# Fitting a helical minibinder to a DUF1871 family protein

The site on this DUF1871 family protein from Clostridiaceae poses a mixed chemical problem: exposed hydrophobic side chains lie beside acidic ones. An 89-residue minibinder has to cover the former without stranding the latter away from water or a polar partner. All structures and binding outcomes here are computed, not measured.

Target sequence: MREILDFNTVKKHIDEWDPIDLLAFCPNDEYDGESRMIVDSFHKENDLGKLIYNIFRESFGESTFRKSLEECNQVAQKIMKSIKDLKYKIR

Starting binder: PRIFQEVHEMVQEFRRAAREVPDMSAAELRELRGRALADYESMRAKIRRLAAEARGDPELYAYYQGAERYLDIETGKLIRRIDRQLAAQ

The predicted pose of the binder on its target:
């Protein structure tokens, strides 16, 4: 098992979240770099919400990325729910 | 207006350069940093001139403000990545 998280699932939730408020103006690949870093860095021992928080703070800086760790935890929960739902729909 | 397309093209160049940053020497990183800031300042000045001409049109003015915000953010991403690499060397 090389990837725990499906990239397209992560991308869907990150893009819907649009934490920098850019997708009204920018191409829909704006956050693909951050979504790839999330997928590549996540392991069973990580906290996904904290990982999202740290990746976005590093990429955009604290003055630009203003979402809280709690909001990142909520996004992480949506991602994990979608991953679980995909597993239950596969026969 | 074409300014978002011009900014987007510049951002794509920044993204290509960012992929090479891990392999650049300190001298190459400093040169890239200087070129990126010069390009940023030139485009920002153009956007601000256009915004000043658009003050009587709220939708067009907001469009130029959005373009400047996009330029600021994407330039900052490249500069932050360069500075992180320089600090690691």
């Amino acid at each position: 098992m090389r990837e725990i998280l499906d990239f397209n699932t992560v991308k869907k939730h990150i893009d819907e979240w649009d934490p920098i408020d850019l997708l009204a103006f920018c191409p829909n690949d704006e956050y693909d770099g951050e979504s790839r870093m999330i997928v590549d860095s996540f392991h069973k021992e990580n906290d996904l919400g904290k990982l999202i928080y740290n990746i976005f703070r590093e990429s955009f800086g604290e003055s630009t990325f203003r979402k809280s760790l709690e909001e990142c935890n909520q996004v992480a929960q949506k991602i994990m729910k979608s991953i679980k739902d995909l597993k239950y729909k596969i026969r | 207006p074409r300014i978002f397309q011009e900014v987007h093209e510049m951002v794509q160049e920044f993204r290509r350069a960012a992929r090479e940053v891990p392999d650049m020497s300190a001298a190459e990183l400093r040169e890239l940093r200087g070129r990126a800031l010069a390009d940023y300042e030139s485009m920002r000045a153009k956007i601000r001139r256009l915004a000043a001409e658009a003050r009587g049109d709220p939708e067009l003015y907001a469009y130029y403000q959005g373009a400047e915000r996009y330029l600021d953010i994407e330039t900052g991403k490249l500069i932050r990545r360069i500075d992180r690499q320089l600090a690691a060397q």

From helix 1, the binder's Phe4 and His8 rest on target Phe25 and Pro27, while Arg15 pairs with target Asp29 and Glu30. Helix 3 supplies the rest, including Ile73 against target Leu22, Phe60 and Thr64. Each variant is built on the current lead, initially this design, and compared with it.

## Glutamate 74 to tyrosine, lysine 77 to phenylalanine

Changing glutamate 74 to tyrosine and lysine 77 to phenylalanine yields a much looser predicted binder. Glu74 sits near the like-charged target Glu30, while Lys77 pairs with target Glu34 and lies against Phe60. With aromatics at these helix 3 positions, no reliable pose emerges, so the cause is uncertain.

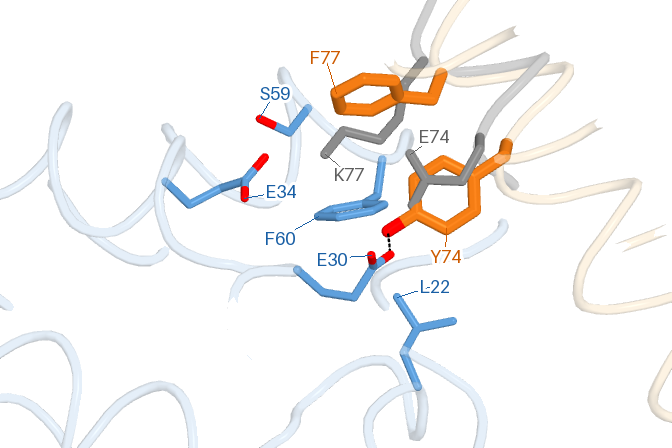
Glutamate 74 to tyrosine and lysine 77 to phenylalanine, with old side chains gray, new ones orange, and target residues, including Glu30, Glu34 and Phe60, blue. Dashes in these pictures mark polar contacts in a single prediction; only those that persist from model to model count as bonds in the text.

## Arginine 15 to lysine, glutamate 74 to aspartate

The model estimates that arginine 15 to lysine with glutamate 74 to aspartate greatly boosts binding. Lys15 keeps the salt bridge to target Glu30 but not Asp29, and Asp74 remains near Glu30. The binder's Arg69 gains packing on target Phe25, and Tyr70 on Pro27, suggesting a better seat on that loop. Neither change can be credited alone, and both enter the current lead.

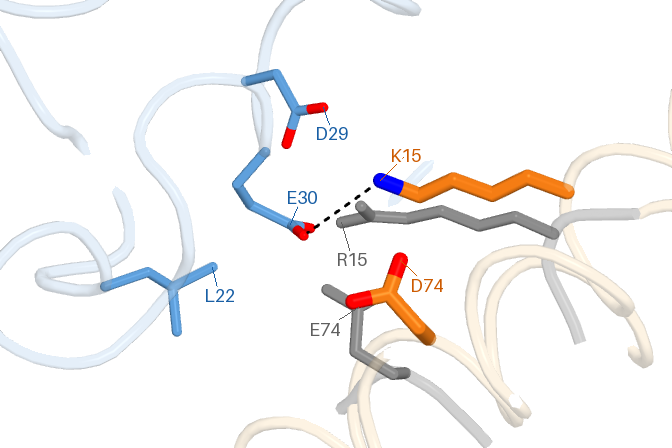
Arginine 15 to lysine and glutamate 74 to aspartate, with target Leu22, Asp29 and Glu30.

## Tyrosine 70 to phenylalanine, arginine 84 to histidine

Adding tyrosine 70 to phenylalanine and arginine 84 to histidine should weaken binding. Phe70 preserves the packing on target Cys26 and Pro27. Near the end of helix 3, the shorter His84 only grazes target Glu58, losing arginine's packing and backbone hydrogen bond, which may explain the decline.

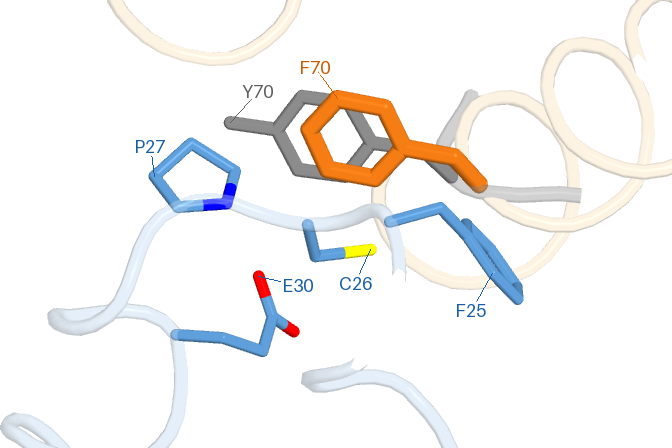
Tyrosine 70 to phenylalanine, with target Phe25, Cys26, Pro27 and Glu30.

## Arginine 44 to glutamine, glycine 66 to asparagine

Arginine 44 to glutamine with glycine 66 to asparagine likely makes a better binder. Position 44, on helix 2, has no lasting target contact in either form. On helix 3, Asn66 packs against target Phe25, which glycine hardly reaches. That is a plausible, though unisolated, source of the gain. Both changes are kept.

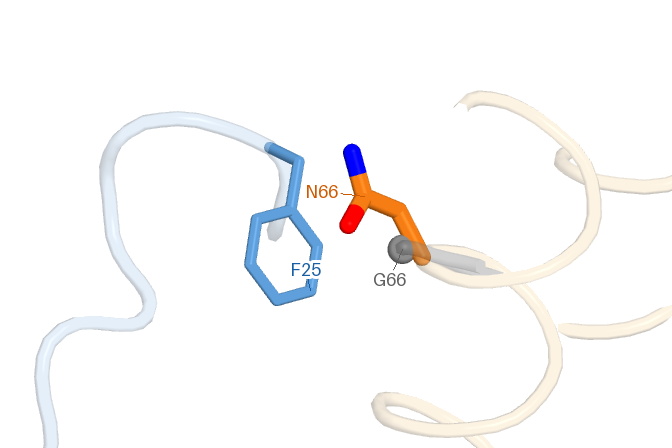
Glycine 66 to asparagine, with target Phe25.

## Tyrosine 70 to phenylalanine, arginine 81 to glutamate

Introducing tyrosine 70 to phenylalanine and arginine 81 to glutamate leaves predicted binding about the same. Phe70 again covers target Cys26 and Pro27, and Glu81 gives up only a glancing contact with target Met37. The tyrosine hydroxyl seems dispensable, pointing to His84 as the earlier liability. The current lead is unchanged.

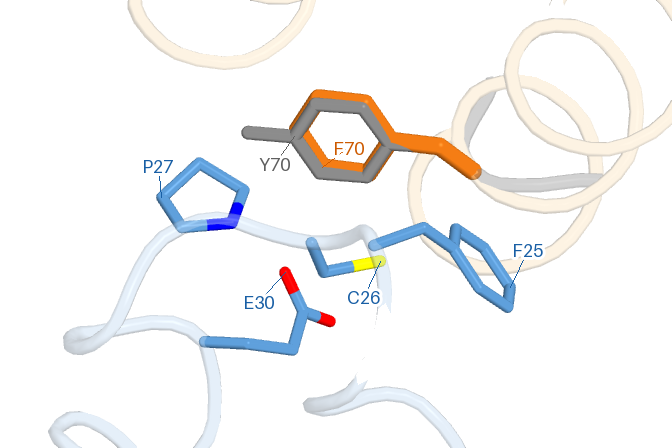
Tyrosine 70 to phenylalanine, with target Phe25, Cys26, Pro27 and Glu30.

## Histidine 8 to serine, aspartate 74 to arginine

Histidine 8 to serine with aspartate 74 to arginine yields a far looser modelled binder. Ser8 loses histidine's contact with target Pro27. Arg74 forms a salt bridge with target Glu30, but the binder's Lys15 loses its own, and Arg69 leaves target Phe25. The new ion pair may simply displace an existing one.

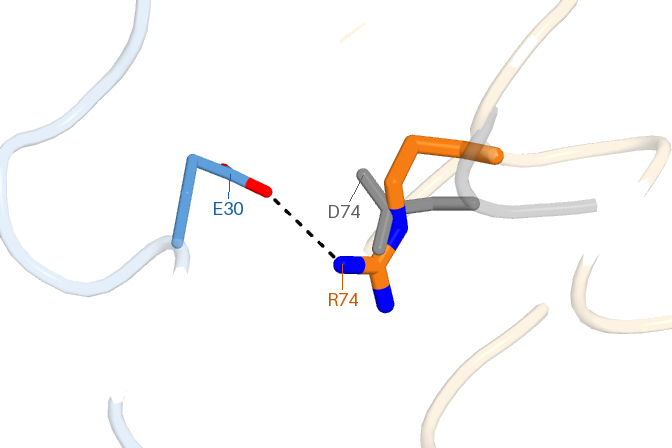
Aspartate 74 to arginine, with target Glu30.

## Tyrosine 70 to leucine

By the model's estimate, tyrosine 70 to leucine sharply diminishes binding. Leu70 only brushes target Cys26 and Glu30 and misses Pro27, while the binder's Arg69 slips off target Phe25. Since phenylalanine preserves the packing, a flat ring appears to matter more than hydrophobicity alone.

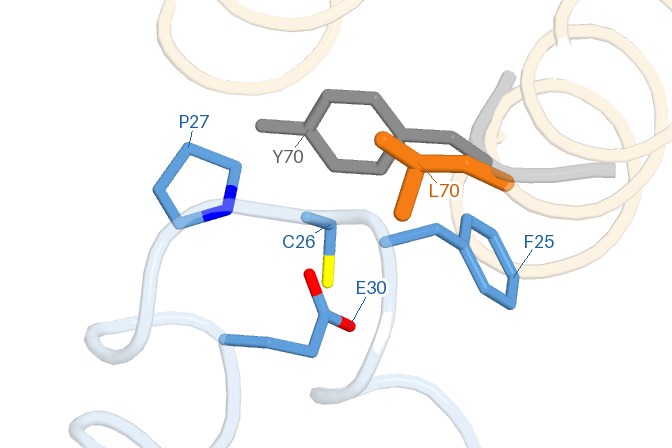
Tyrosine 70 to leucine, with target Phe25, Cys26, Pro27 and Glu30.

## Lysine 77 to serine, arginine 80 to tyrosine

Adding lysine 77 to serine and arginine 80 to tyrosine should make little difference to binding. Ser77 gives up salt bridges to target Glu30 and Glu34, but still touches Phe60 and hydrogen-bonds to the Ser59 backbone. Tyr80 trades arginine's backbone bonds to target Ser59 and Phe60 for packing on Glu58, still covering Gly61. New bonds from the binder's His8 and Gln12 to target Asp29 may help compensate. Neither change is kept.

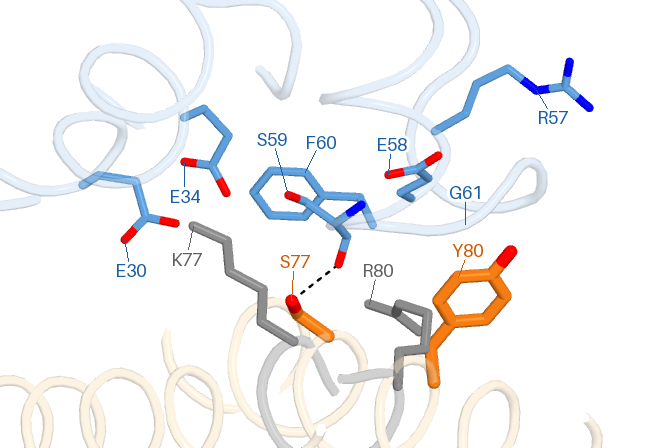
Lysine 77 to serine and arginine 80 to tyrosine, with target Glu30, Glu34, Glu58, Ser59, Phe60 and Gly61.

## Phenylalanine 4 to serine

Phenylalanine 4 to serine likely gives a poorer binder. The small polar side chain scarcely reaches target Phe25. The binder's Tyr63, Ala67 and Tyr70 now meet that ring as Arg69 leaves it, but apparently cannot replace the aromatic packing from helix 1.

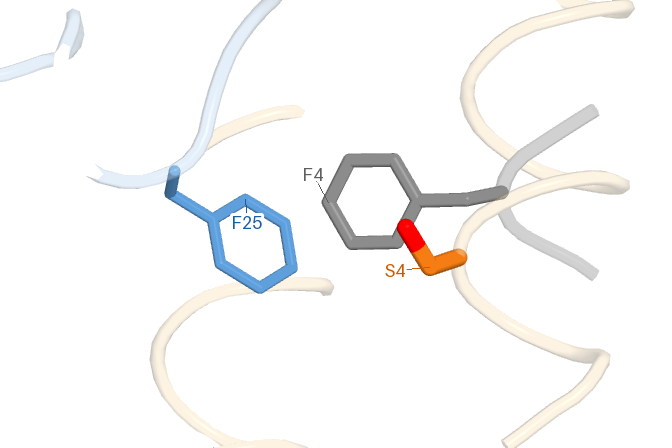
Phenylalanine 4 to serine, with target Phe25.

## Tyrosine 70 to arginine, arginine 80 to glutamate

Introducing tyrosine 70 to arginine and arginine 80 to glutamate is expected to lower binding greatly. No dependable pose is found. The changes remove the ring over target Cys26 and Pro27 and the hydrogen-bond donor to the Ser59 and Phe60 backbone, and either loss could contribute.

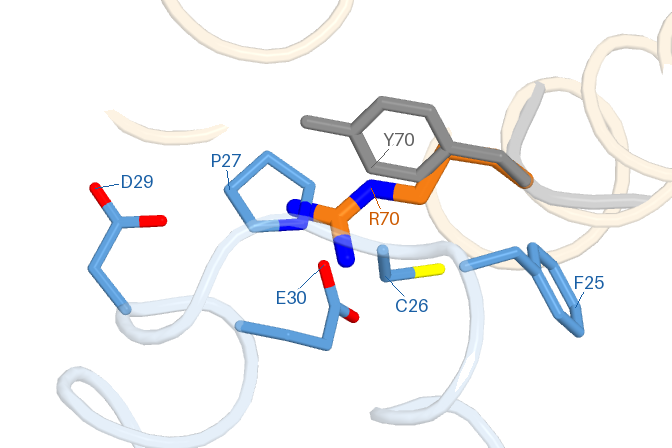
Tyrosine 70 to arginine, laid onto the earlier design's pose, with target Phe25, Cys26, Pro27, Asp29 and Glu30.

## Arginine 80 to lysine, arginine 81 to glutamine

Arginine 80 to lysine with arginine 81 to glutamine yields a looser predicted binder. Lys80 still touches target Phe60 but loses the backbone bonds and the packing on Gly61. Gln81 forfeits only a faint touch on target Met37. Charge alone at position 80 seems no substitute for arginine's broad guanidinium group.

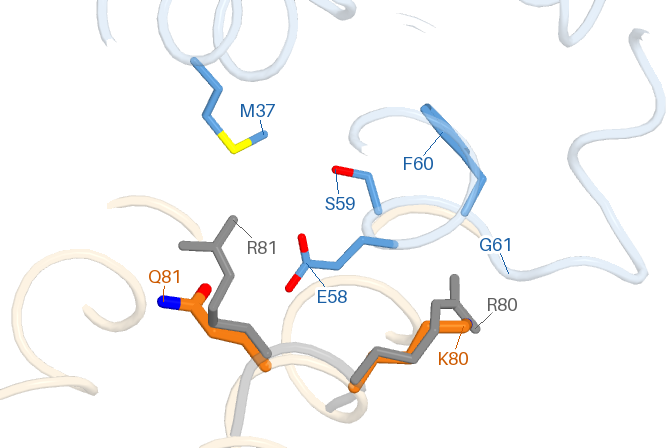
Arginine 80 to lysine and arginine 81 to glutamine, with target Met37, Ser59, Phe60 and Gly61.

## Arginine 69 to phenylalanine

The model estimates that arginine 69 to phenylalanine diminishes binding. The ring keeps the packing on target Leu22 and Phe25 but cannot hydrogen-bond to the Ile20 backbone. Farther along helix 3, Arg84 loses its bond to target Glu58. Position 69 seems to benefit from combining packing with polarity.

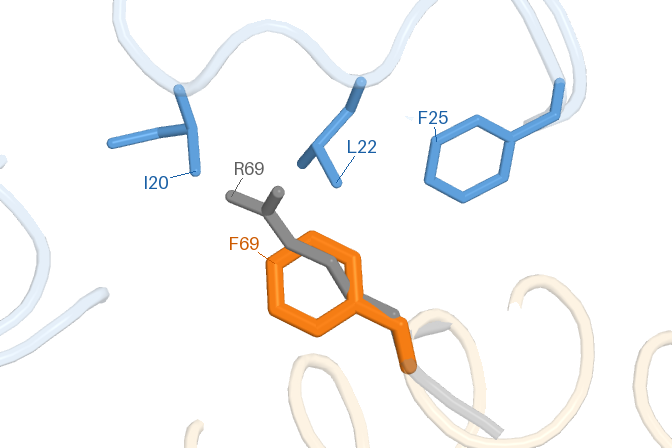
Arginine 69 to phenylalanine, with target Ile20, Leu22 and Phe25.

## Arginine 69 to phenylalanine, aspartate 74 to asparagine

Adding arginine 69 to phenylalanine and aspartate 74 to asparagine should make binding weaker. Phe69 again lacks the bond to target Ile20. Asn74 replaces the like-charge contact with target Glu30 by a hydrogen bond, but this apparently does not make up the loss.

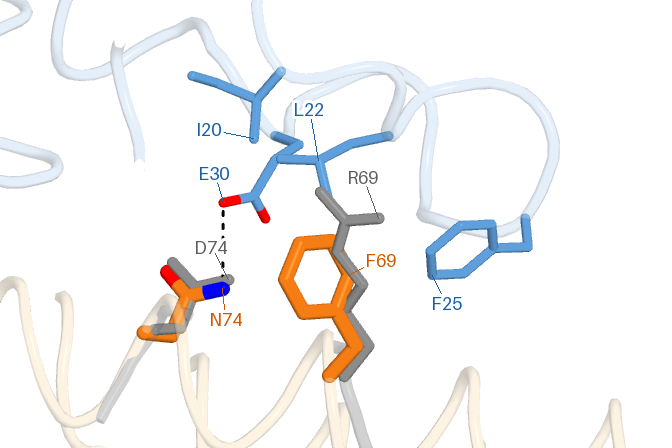
Arginine 69 to phenylalanine and aspartate 74 to asparagine, with target Ile20, Leu22, Phe25 and Glu30.

## Asparagine 66 to arginine, arginine 80 to glutamine

Asparagine 66 to arginine with arginine 80 to glutamine likely gives a much poorer binder. Arg66 still packs on target Phe25, though the binder's Arg69 no longer does. Gln80 abandons target Ser59, Phe60 and Gly61 and merely skims Glu58. Disturbance at both places may explain the large drop.

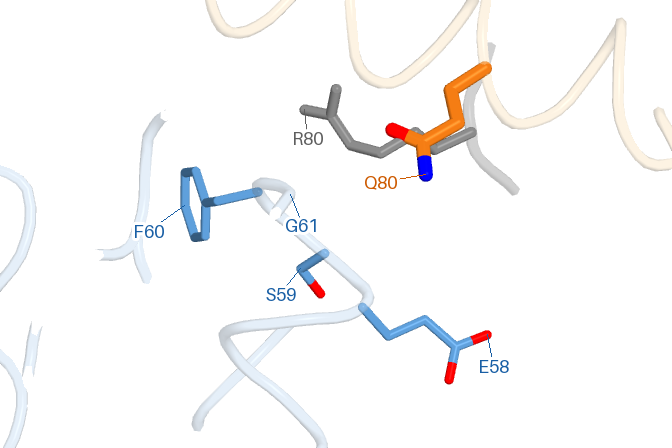
Arginine 80 to glutamine, with target Glu58, Ser59, Phe60 and Gly61.

## Tyrosine 70 to glutamate, isoleucine 73 to leucine

Introducing tyrosine 70 to glutamate and isoleucine 73 to leucine is predicted to lower binding steeply. Glu70 keeps target Cys26 but loses Pro27 and brings negative charge near Glu30. Leu73 retains target Leu22 but loses Phe60. Both changes thin the central hydrophobic packing, and their shares cannot be separated.

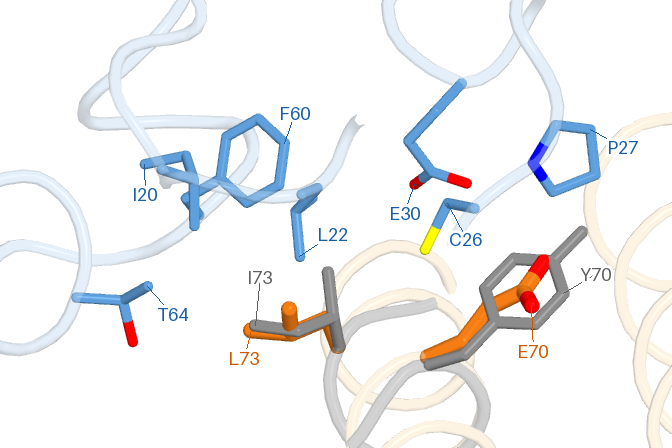
Tyrosine 70 to glutamate and isoleucine 73 to leucine, with target Leu22, Cys26, Pro27, Glu30 and Phe60.

## Histidine 8 to aspartate

Histidine 8 to aspartate yields a tighter predicted binder. Asp8 makes only slight contact with target Pro27, where histidine packs, but the binder's Lys15 gains a salt bridge to target Asp29. The benefit may therefore be indirect, and the contacts do not show how it arises. The change joins the current lead.

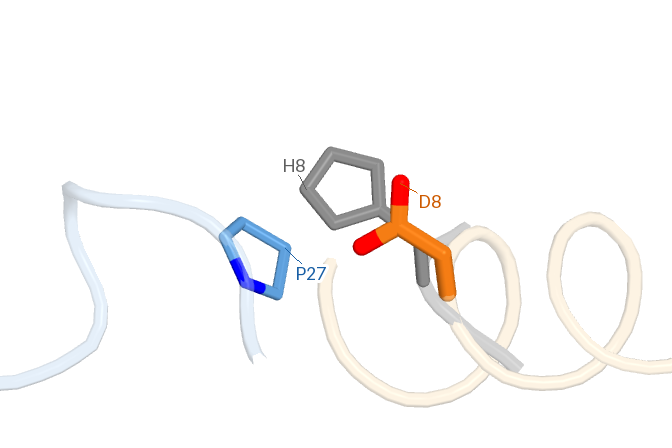
Histidine 8 to aspartate, with target Pro27.

## Tyrosine 70 to tryptophan, lysine 77 to arginine

The model estimates that tyrosine 70 to tryptophan with lysine 77 to arginine greatly diminishes binding. Both keep their predecessors' contacts, with Trp70 adding a hydrogen bond to target Glu30 and Arg77 packing on Ser59. However, the binder's Lys15 loses target Asp29, and Arg69 loses Phe25. The extra bulk may shift the binder's seat.

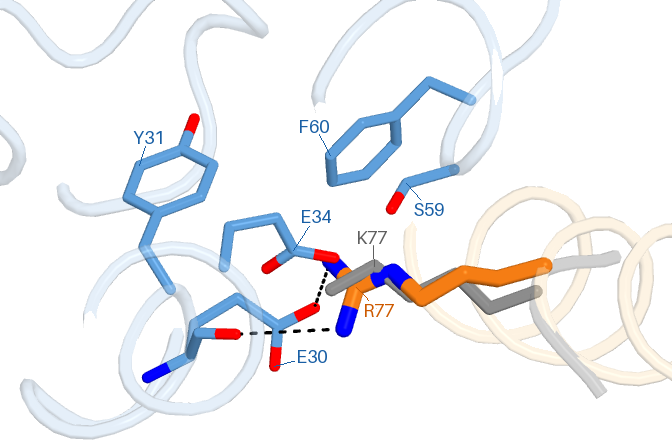
Lysine 77 to arginine, with target Glu30, Glu34, Ser59 and Phe60.

## What the target wants

The best design carries Asp8, Lys15, Gln44, Asn66 and Asp74. Its modelled interface is confident, and it is predicted to bind far better than the starting design.

Final binder: PRIFQEVDEMVQEFKRAAREVPDMSAAELRELRGRALADYESMQAKIRRLAAEARGDPELYAYYQNAERYLDIDTGKLIRRIDRQLAAQ

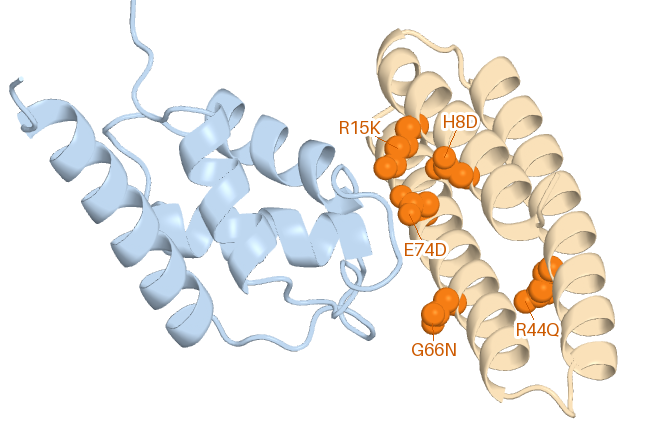
The final complex, with the target pale blue, the binder pale orange and side chains that differ from the start as orange spheres.

The predictions favor close packing on the target's hydrophobic loop residues. Binder Phe4, Asn66 and Arg69 surround target Phe25, a tyrosine or phenylalanine at position 70 covers Cys26 and Pro27, and Ile73 spans Leu22 and Phe60.

Around this core, they favor Lys15 facing target Asp29 and Glu30, with aspartate at position 8. Lys77 pairs with target Glu30 and Glu34, Arg80 bonds to the Ser59 and Phe60 backbone, and Arg84 lies on Glu58. Ser77 with Tyr80 is a comparable alternative.

Changes to avoid are serine at 4, phenylalanine at 69 and leucine at 70. On the evidence of paired changes, the predictions also disfavor charged residues at 70, lysine, glutamine or glutamate at 80, and enlarging 70 and 77 together. Not every like-charge contact needs repair: Asp74 remains beside target Glu30, and no variant replacing it improves predicted binding.